# Tuning a nanobody against an HPr family phosphocarrier protein

The target is an HPr family phosphocarrier protein from Eubacteriales: MVSKEFTINNELGLHMRPASLLSQMAAKYQSNITVKYNGKDFNCKSVMLLMTALIKKGSEIELVCDGPDEAEALEALSAFIDSGMGD

The starting nanobody, numbered sequentially rather than by an antibody scheme: QVQLQESGGGLVQAGGSLRLSCAASGQTFNIVIMGWFRQAPGKEREFVALIWIRSGRTYYADSVQGRFTISRDNAETTVYLQMNSLKPEDTAVYYCAALVRNPYDPDRYDDYWGQGTQVTVSS

The two are predicted to dock like this:
Amino acid sequence: MVSKEFTINNELGLHMRPASLLSQMAAKYQSNITVKYNGKDFNCKSVMLLMTALIKKGSEIELVCDGPDEAEALEALSAFIDSGMGD
Amino acid sequence: QVQLQESGGGLVQAGGSLRLSCAASGQTFNIVIMGWFRQAPGKEREFVALIWIRSGRTYYADSVQGRFTISRDNAETTVYLQMNSLKPEDTAVYYCAALVRNPYDPDRYDDYWGQGTQVTVSS
Repeated sequence: MVSKEFTINNELGLHMRPASLLSQMAAKYQSNITVKYNGKDFNCKSVMLLMTALIKKGSEIELVCDGPDEAEALEALSAFIDSGMGD
Repeated sequence: QVQLQESGGGLVQAGGSLRLSCAASGQTFNIVIMGWFRQAPGKEREFVALIWIRSGRTYYADSVQGRFTISRDNAETTVYLQMNSLKPEDTAVYYCAALVRNPYDPDRYDDYWGQGTQVTVSS
């Protein structure tokens, strides 16, 4: 199990477009991938659940990857989050 | 596999009400959560309301809290969105969504989406 913390800088937060792209990328990995926010866990592979989190600009999240490809998943998803998730 | 069909959209005057329905078909036993999202012209799709099918627990976006109510039928295959005190800002295509547990891998979940139903609120 590996994890990393991020501050979300997207102007509209984790809205539909970044949520869709993040979940599509996460779905390529075997590991369980979780977004932790405000003491709650959200399945990163579900756009529906990610959008219900209401993660806004300036929010701090933790990305947790747990499984056989956890290190590769964390590295790829971290780079994508740091790039602004297509915004 | 799950299919979702929305109905009940239409044109309504500001201050009015509409009730949307979303019927789920297919392998509906594994539905965990159903919900409503909406997309206005030129905007991103946004969360509206969510219901945990078995418990009936609900959750709402702040913009609709107190005006919209999500509910389910006794068979737990249809959800409704009662929309009261409608505003022009509520004009959007409303999408039904379902979170479904994979029947062959209980650690996997899939999102399913309906085709959408137009709601137009005139001033």

All structures and binding effects here are computed predictions, not measurements.

Trial 1. Swapping I33V in CDR1 and D111F in CDR3 gives a predicted loss. In the starting binder, I33 rests against target M48, while D111 hydrogen-bonds to target S46 and the backbone of V47 and M48. Phenylalanine cannot make those bonds, which is a plausible cause, although the shorter valine may also matter. The variant has no reliable modelled pose, so its own contacts are unknown.

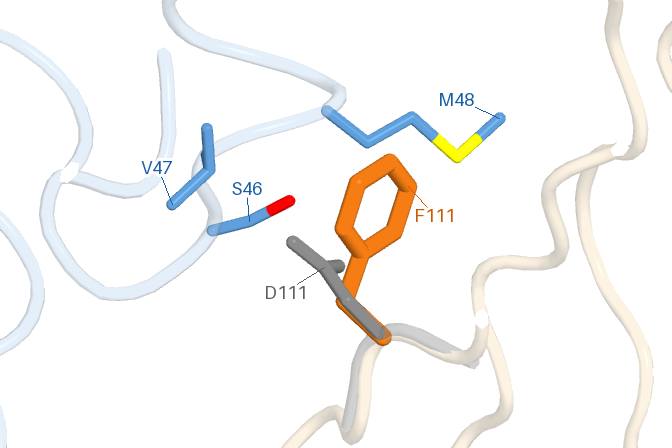
D111F laid onto the earlier pose, with the old side chain in gray, the new one in orange and target S46, V47 and M48 in blue. The close-ups each come from a single predicted structure, whose polar contacts are dashed; the text counts only contacts that most of the models share.

Trial 2. The CDR3 pair L99I and D111G comes out behind the starting design in the prediction. Binder L99 normally lies against target M48 and L49. Isoleucine moves its branch closer to the backbone, and glycine removes the hydrogen-bonding side chain at 111 altogether. Either could loosen the fit, but the variant cannot be placed with any certainty.

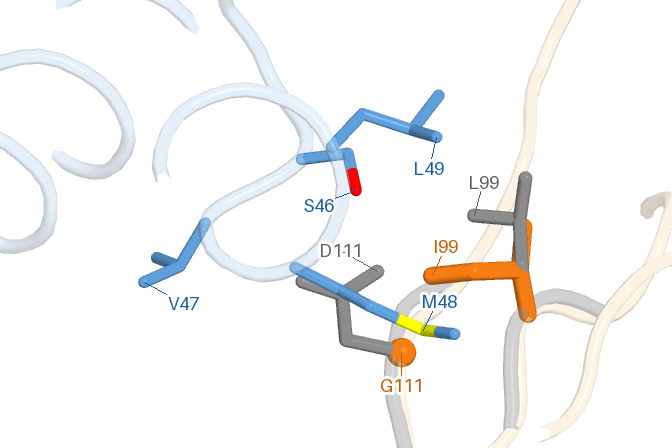
L99I and D111G overlaid on the earlier pose, beside target S46, V47, M48 and L49.

Trial 3. On its own, D111V is expected to hurt. This isolates the aspartate, whose carboxylate is well suited to accepting hydrogen bonds from a serine hydroxyl and backbone NH groups. No dependable pose emerges, but valine would presumably leave those groups on target S46, V47 and M48 without their partner.

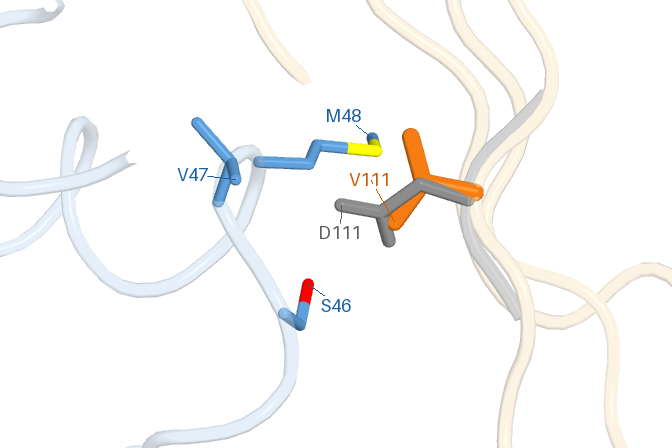
D111V on the earlier pose, with target S46, V47 and M48.

Trial 4. L99F in CDR3 is predicted to destabilize the complex. The leucine touching target M48 and L49 becomes a larger, flat ring, and the binder's placement turns uncertain. Extra hydrophobic bulk is apparently not enough here, even beside hydrophobic neighbors.

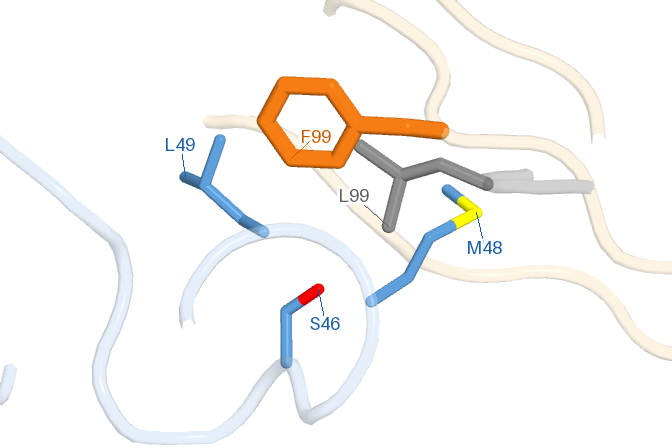
L99F beside target S46, M48 and L49.

Trial 5. Together, A97M and D111Q in CDR3 bring a predicted loss. The binder's small A97 sits against target M48, where methionine might be crowded. Glutamine can still hydrogen-bond, but it is longer than aspartate and uncharged, so it may suit the target's S46 to M48 stretch less well. The pose is unresolved, and the two effects cannot be separated.

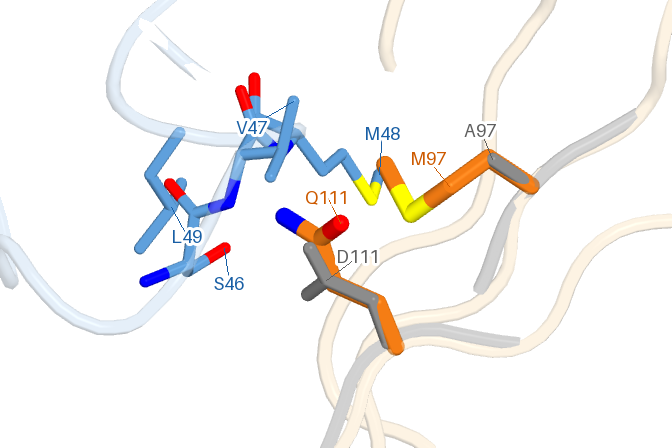
A97M and D111Q superimposed on the earlier pose, near target S46, V47, M48 and L49.

Trial 6. V32T in CDR1 and D105N in CDR3 yield a predicted gain, and both enter the running best. Neither position holds a lasting contact with the target, before or after. The new contacts appear elsewhere: binder E44 forms a salt bridge with target R17, binder Y109 makes a backbone hydrogen bond to target N43, and binder W113 meets target V47. An indirect effect on loop shape is possible, but neither swap can be credited alone.

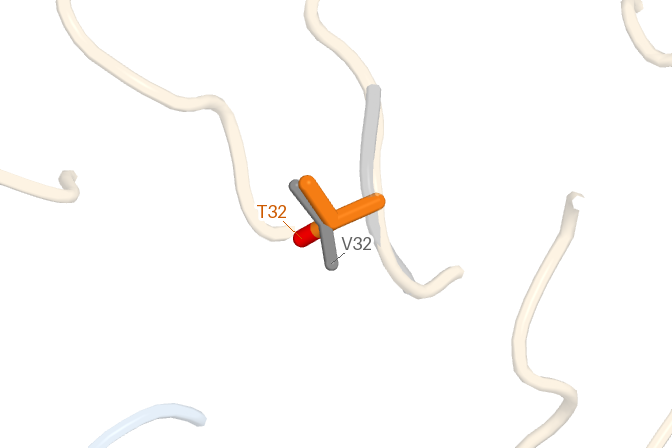
V32T with the old binder laid onto the new pose, and no target residue near enough to draw.

Trial 7. Combining R108S and D111W in CDR3 produces a large predicted loss against the new running best. Binder R108 only grazes target N43, whereas D111 supplies the hydrogen bonds to target S46, V47 and M48. A bulky tryptophan in that polar spot is the likelier cause, given trial 3, though there is no trustworthy pose to check.

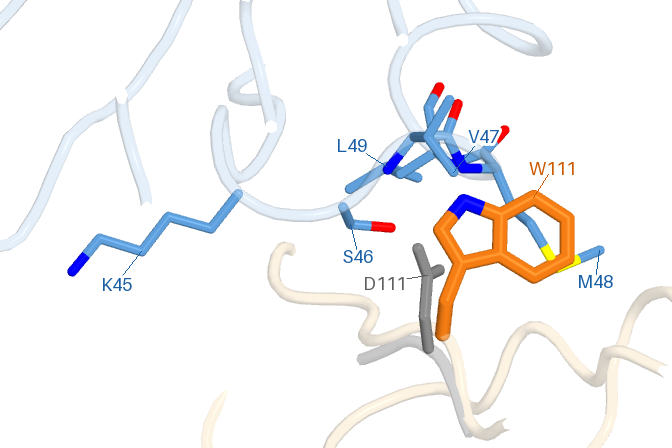
D111W set onto the earlier pose, alongside target K45, S46, V47, M48 and L49.

Trial 8. I33L in CDR1 with L99V in CDR3 is expected to hurt. In the running best, I33 touches target M48 and T52, and L99 touches target M48 and L49. Both replacements remain hydrophobic, yet the variant finds no convincing placement. This suggests that side-chain shape and reach matter around that methionine.

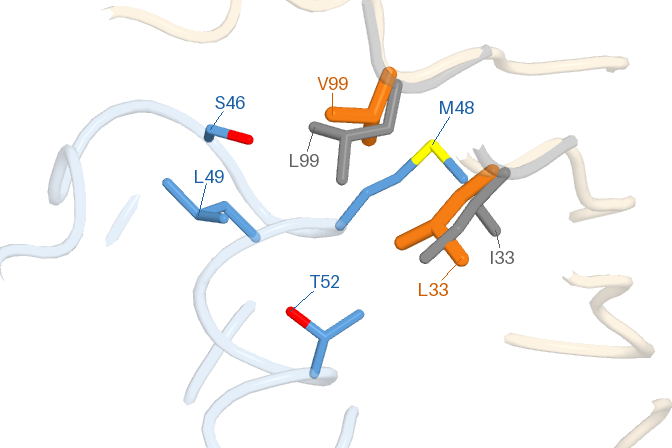
I33L and L99V on the earlier pose, with target S46, M48, L49 and T52.

Trial 9. L99I alone comes out far behind in the prediction. Isoleucine has the same atoms as leucine but branches nearer the backbone, which may spoil the fit against target M48 and L49 or alter the CDR3 loop. With the pose uncertain, both remain guesses. A swap that looks conservative can still be costly.

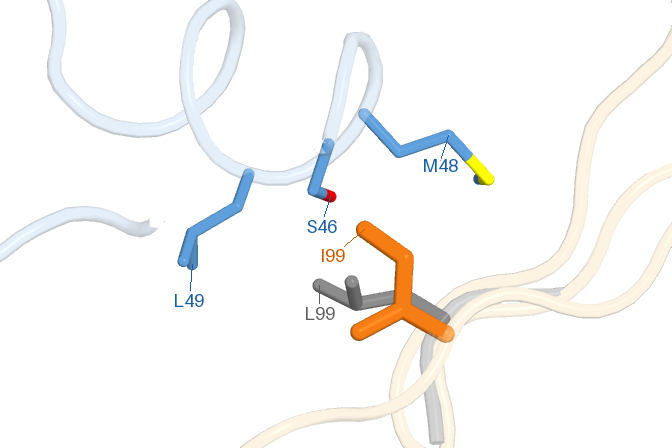
L99I overlaid on the earlier pose, next to target S46, M48 and L49.

Trial 10. L99F, now in a binder carrying T32 and N105, is predicted to destabilize the complex strongly. The direction agrees with trial 4, and again no clear binding geometry emerges. In both backgrounds, a plain phenyl ring seems a poor substitute for leucine against target M48 and L49.

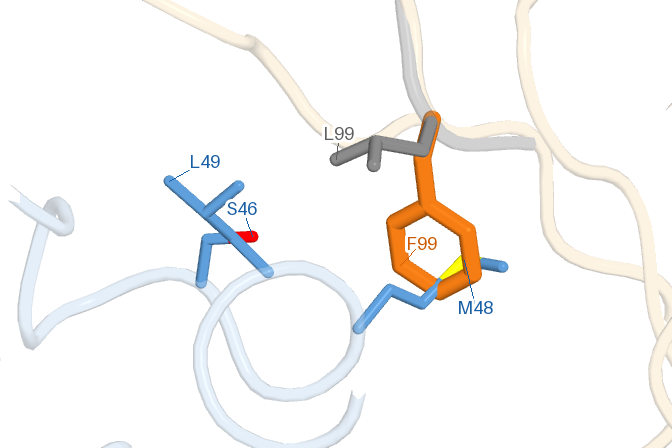
L99F placed on the earlier pose, by target S46, M48 and L49.

Trial 11. The neighboring CDR3 swaps A98W and L99I give a large predicted loss. Binder A98 only brushes target M48, and tryptophan needs far more room. However, L99I already does comparable damage alone, and the variant has no reliable pose. All we learn about the tryptophan is that it fails to rescue the isoleucine.

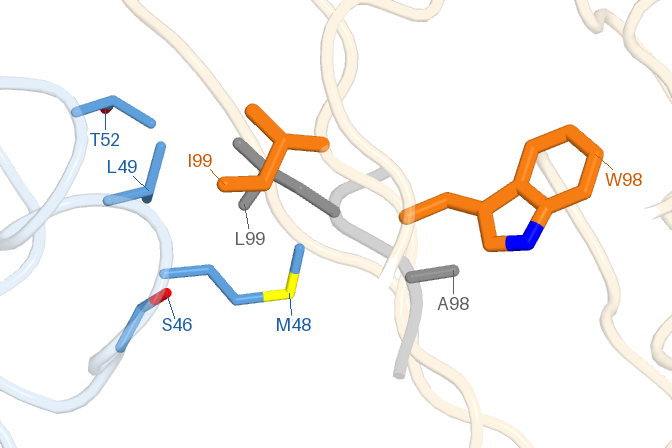
A98W and L99I with target S46, M48, L49 and T52.

Trial 12. With M34L in CDR1 and D110N in CDR3, the design comes out behind in the prediction. The original residues make only faint contact, M34 with target M48 and D110 with target N43, and the variant's placement is unclear. These contacts do not explain the loss, though either residue might help support its loop.

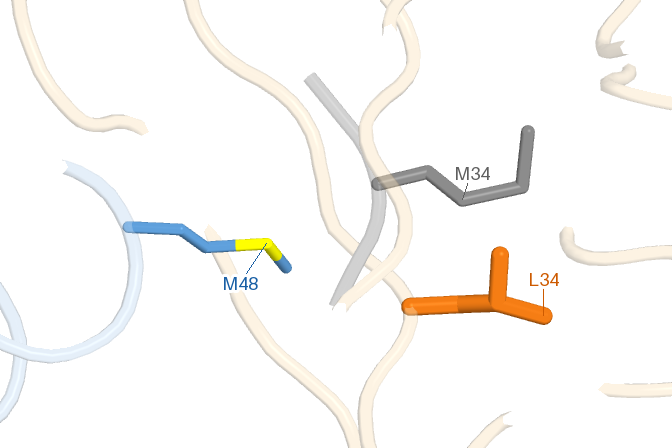
M34L near target M48.

Trial 13. By itself, L99V is expected to hurt. Valine is shorter than leucine and branches near the backbone, as isoleucine does, so it may struggle to cover target M48 and L49. No firm pose confirms this, but the swap could account for the loss in trial 8 without any contribution from I33L.

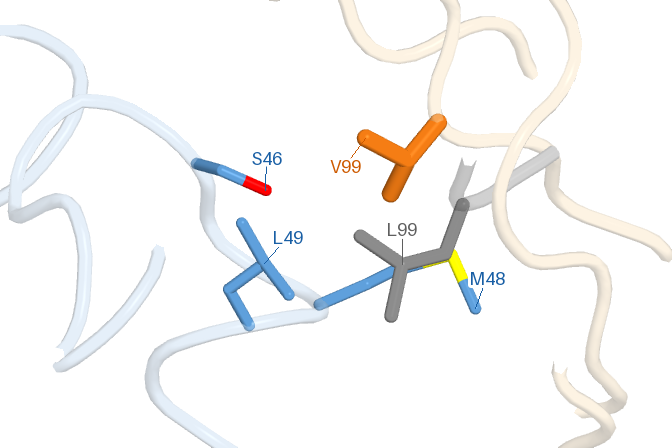
L99V alongside target S46, M48 and L49.

Trial 14. A98V and R108K, both in CDR3, are predicted to destabilize the complex. The first adds bulk where the binder skims target M48, and the second keeps a positive charge near target N43 while changing its shape. The pose becomes doubtful, and such light original contacts offer no clear reason why.

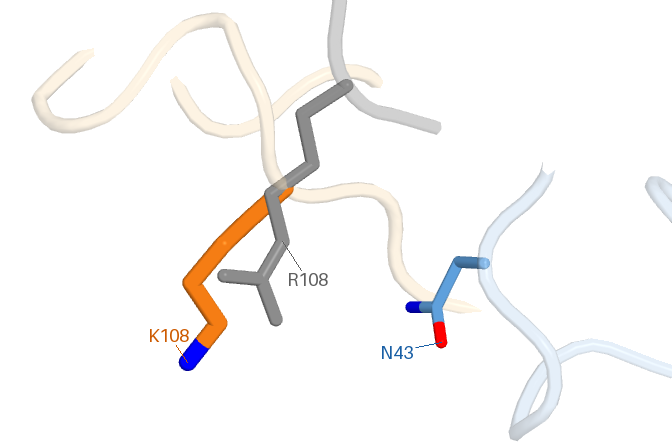
R108K near target N43.

Trial 15. Y109E in CDR3 leaves the prediction about level, so the running best keeps its tyrosine. Binder Y109 makes a backbone hydrogen bond to target N43 and leans on L49, while glutamate only grazes target N43, S46 and L49. Losing the closer contacts at little cost suggests that they are dispensable in this pose.

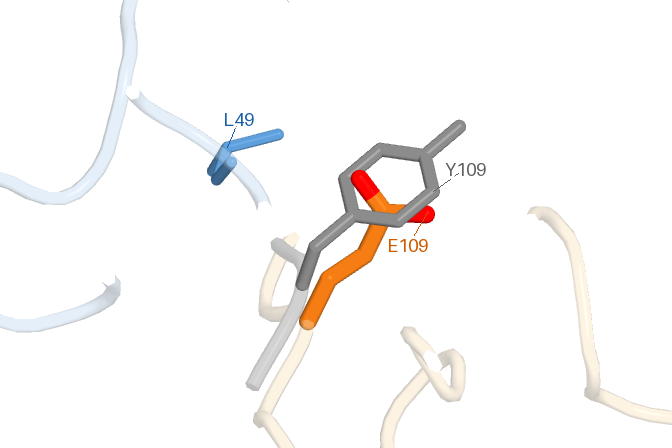
Y109E beside target L49.

Trial 16. L99Y in CDR3 delivers a large predicted gain and joins the running best. Tyrosine keeps leucine's contacts with target M48 and L49, adds one with S46, and hydrogen-bonds to N43. Phenylalanine lost on this same background and lacks only the hydroxyl, so that group probably makes the ring worthwhile. The pose also moves. Binder E44 trades its salt bridge to target R17 for a hydrogen bond and close contact with target H15. Binder F37 and F47 leave target M16, and F37 reaches target T52.

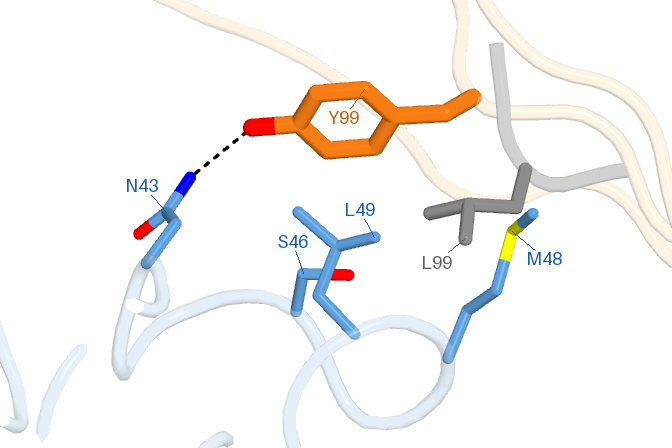
L99Y among target N43, S46, M48 and L49.

Trial 17. The CDR3 swaps Y109L and Y112R are expected to hurt considerably. Binder Y109 now only brushes target N43, and leucine actually gains a backbone hydrogen bond there. Position 112 has no persistent target contact with either side chain. The binder repositions, bringing its Y59 against target L54 and taking its F37 off target T52. That rearrangement may outweigh the added bond, but neither swap can be singled out.

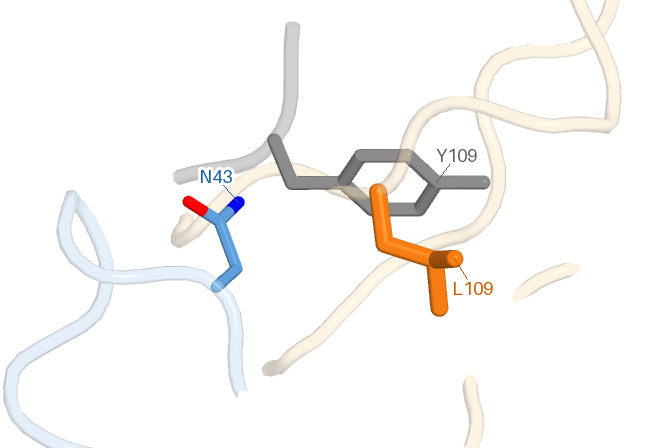
Y109L next to target N43.

Trial 18. I33H in CDR1 comes out far ahead in the prediction and is carried into the running best. Isoleucine sits against target M48, whereas histidine makes only glancing contact with M48 and L49. Elsewhere, binder F47 gains target L54, and binder F37 loses target T52. A flatter, more polar side chain may let the surfaces settle together differently, but the contacts do not explain so large a gain.

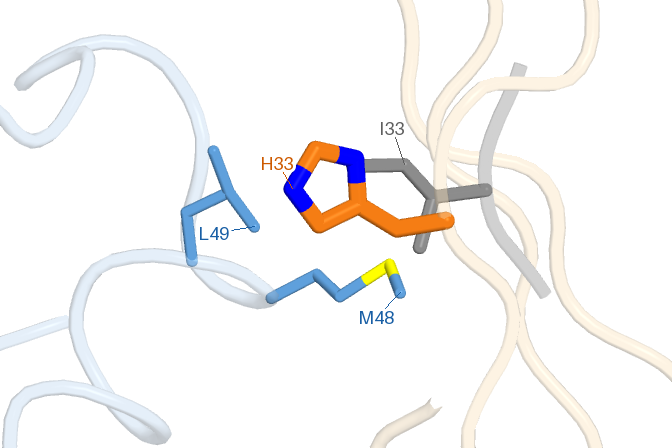
I33H with target M48 and L49.

Trial 19. Y109I in CDR3 results in a predicted loss, so tyrosine stays. Both side chains merely skim target N43. The variant even relieves a close approach between the positive charges of binder R108 and target K45, which ought to help. The contacts leave this loss unexplained, although isoleucine's branching might disturb the loop.

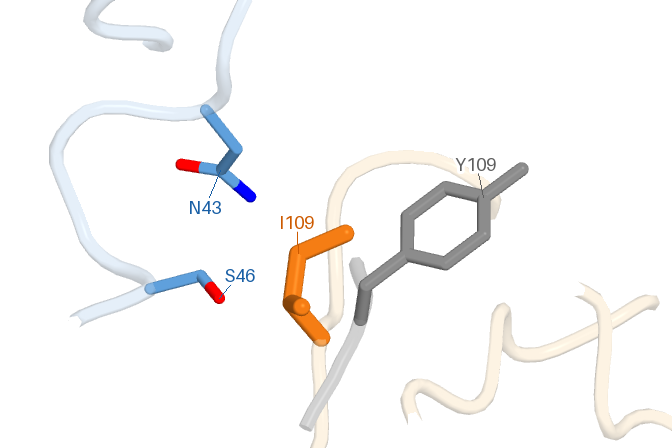
Y109I near target N43 and S46.

The best design overall is the one from trial 18. It carries V32T, I33H, L99Y and D105N, and comes out far ahead of the start in the prediction.

Its sequence is: QVQLQESGGGLVQAGGSLRLSCAASGQTFNITHMGWFRQAPGKEREFVALIWIRSGRTYYADSVQGRFTISRDNAETTVYLQMNSLKPEDTAVYYCAAYVRNPYNPDRYDDYWGQGTQVTVSS

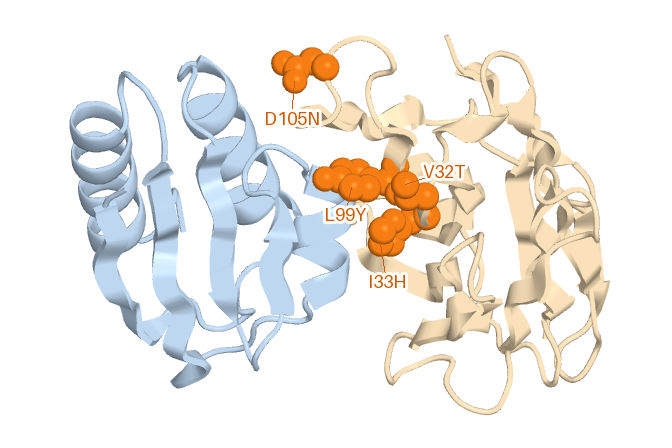
The final complex, with the target in pale blue, the binder in pale orange and the side chains changed from the start as orange spheres.

The predictions favor a binder that surrounds target M48 with nonpolar surface while satisfying the polar groups nearby. In the confidently modelled final interface, binder F37, A97, Y99, D111 and W113 all touch that methionine. Aspartate is favored at 111, where it bonds to target S46 and the backbone of V47 and M48, and every variant replacing it falls behind. At 99, tyrosine is preferred, with a ring against target M48 and L49 and a hydrogen bond to N43. Histidine is favored over isoleucine at binder position 33, and T32 with N105 is favored as a pair, both for unclear reasons.

The framework and CDR2 supply much of the remaining interface, though no trial tests them. Hydrophobic and aromatic binder residues F47, L50 and Y59 cover the target's T52 and L54 patch. Binder E44 hydrogen-bonds to target H15 and the backbone of M16 and R17, while binder D62 forms a salt bridge with target K56.

The predictions argue against giving up the binder's D111, or placing phenylalanine, isoleucine or valine at 99. They also favor caution at lightly contacting CDR3 positions such as 109, where even a swap that leaves the direct contacts much the same can be expected to hurt.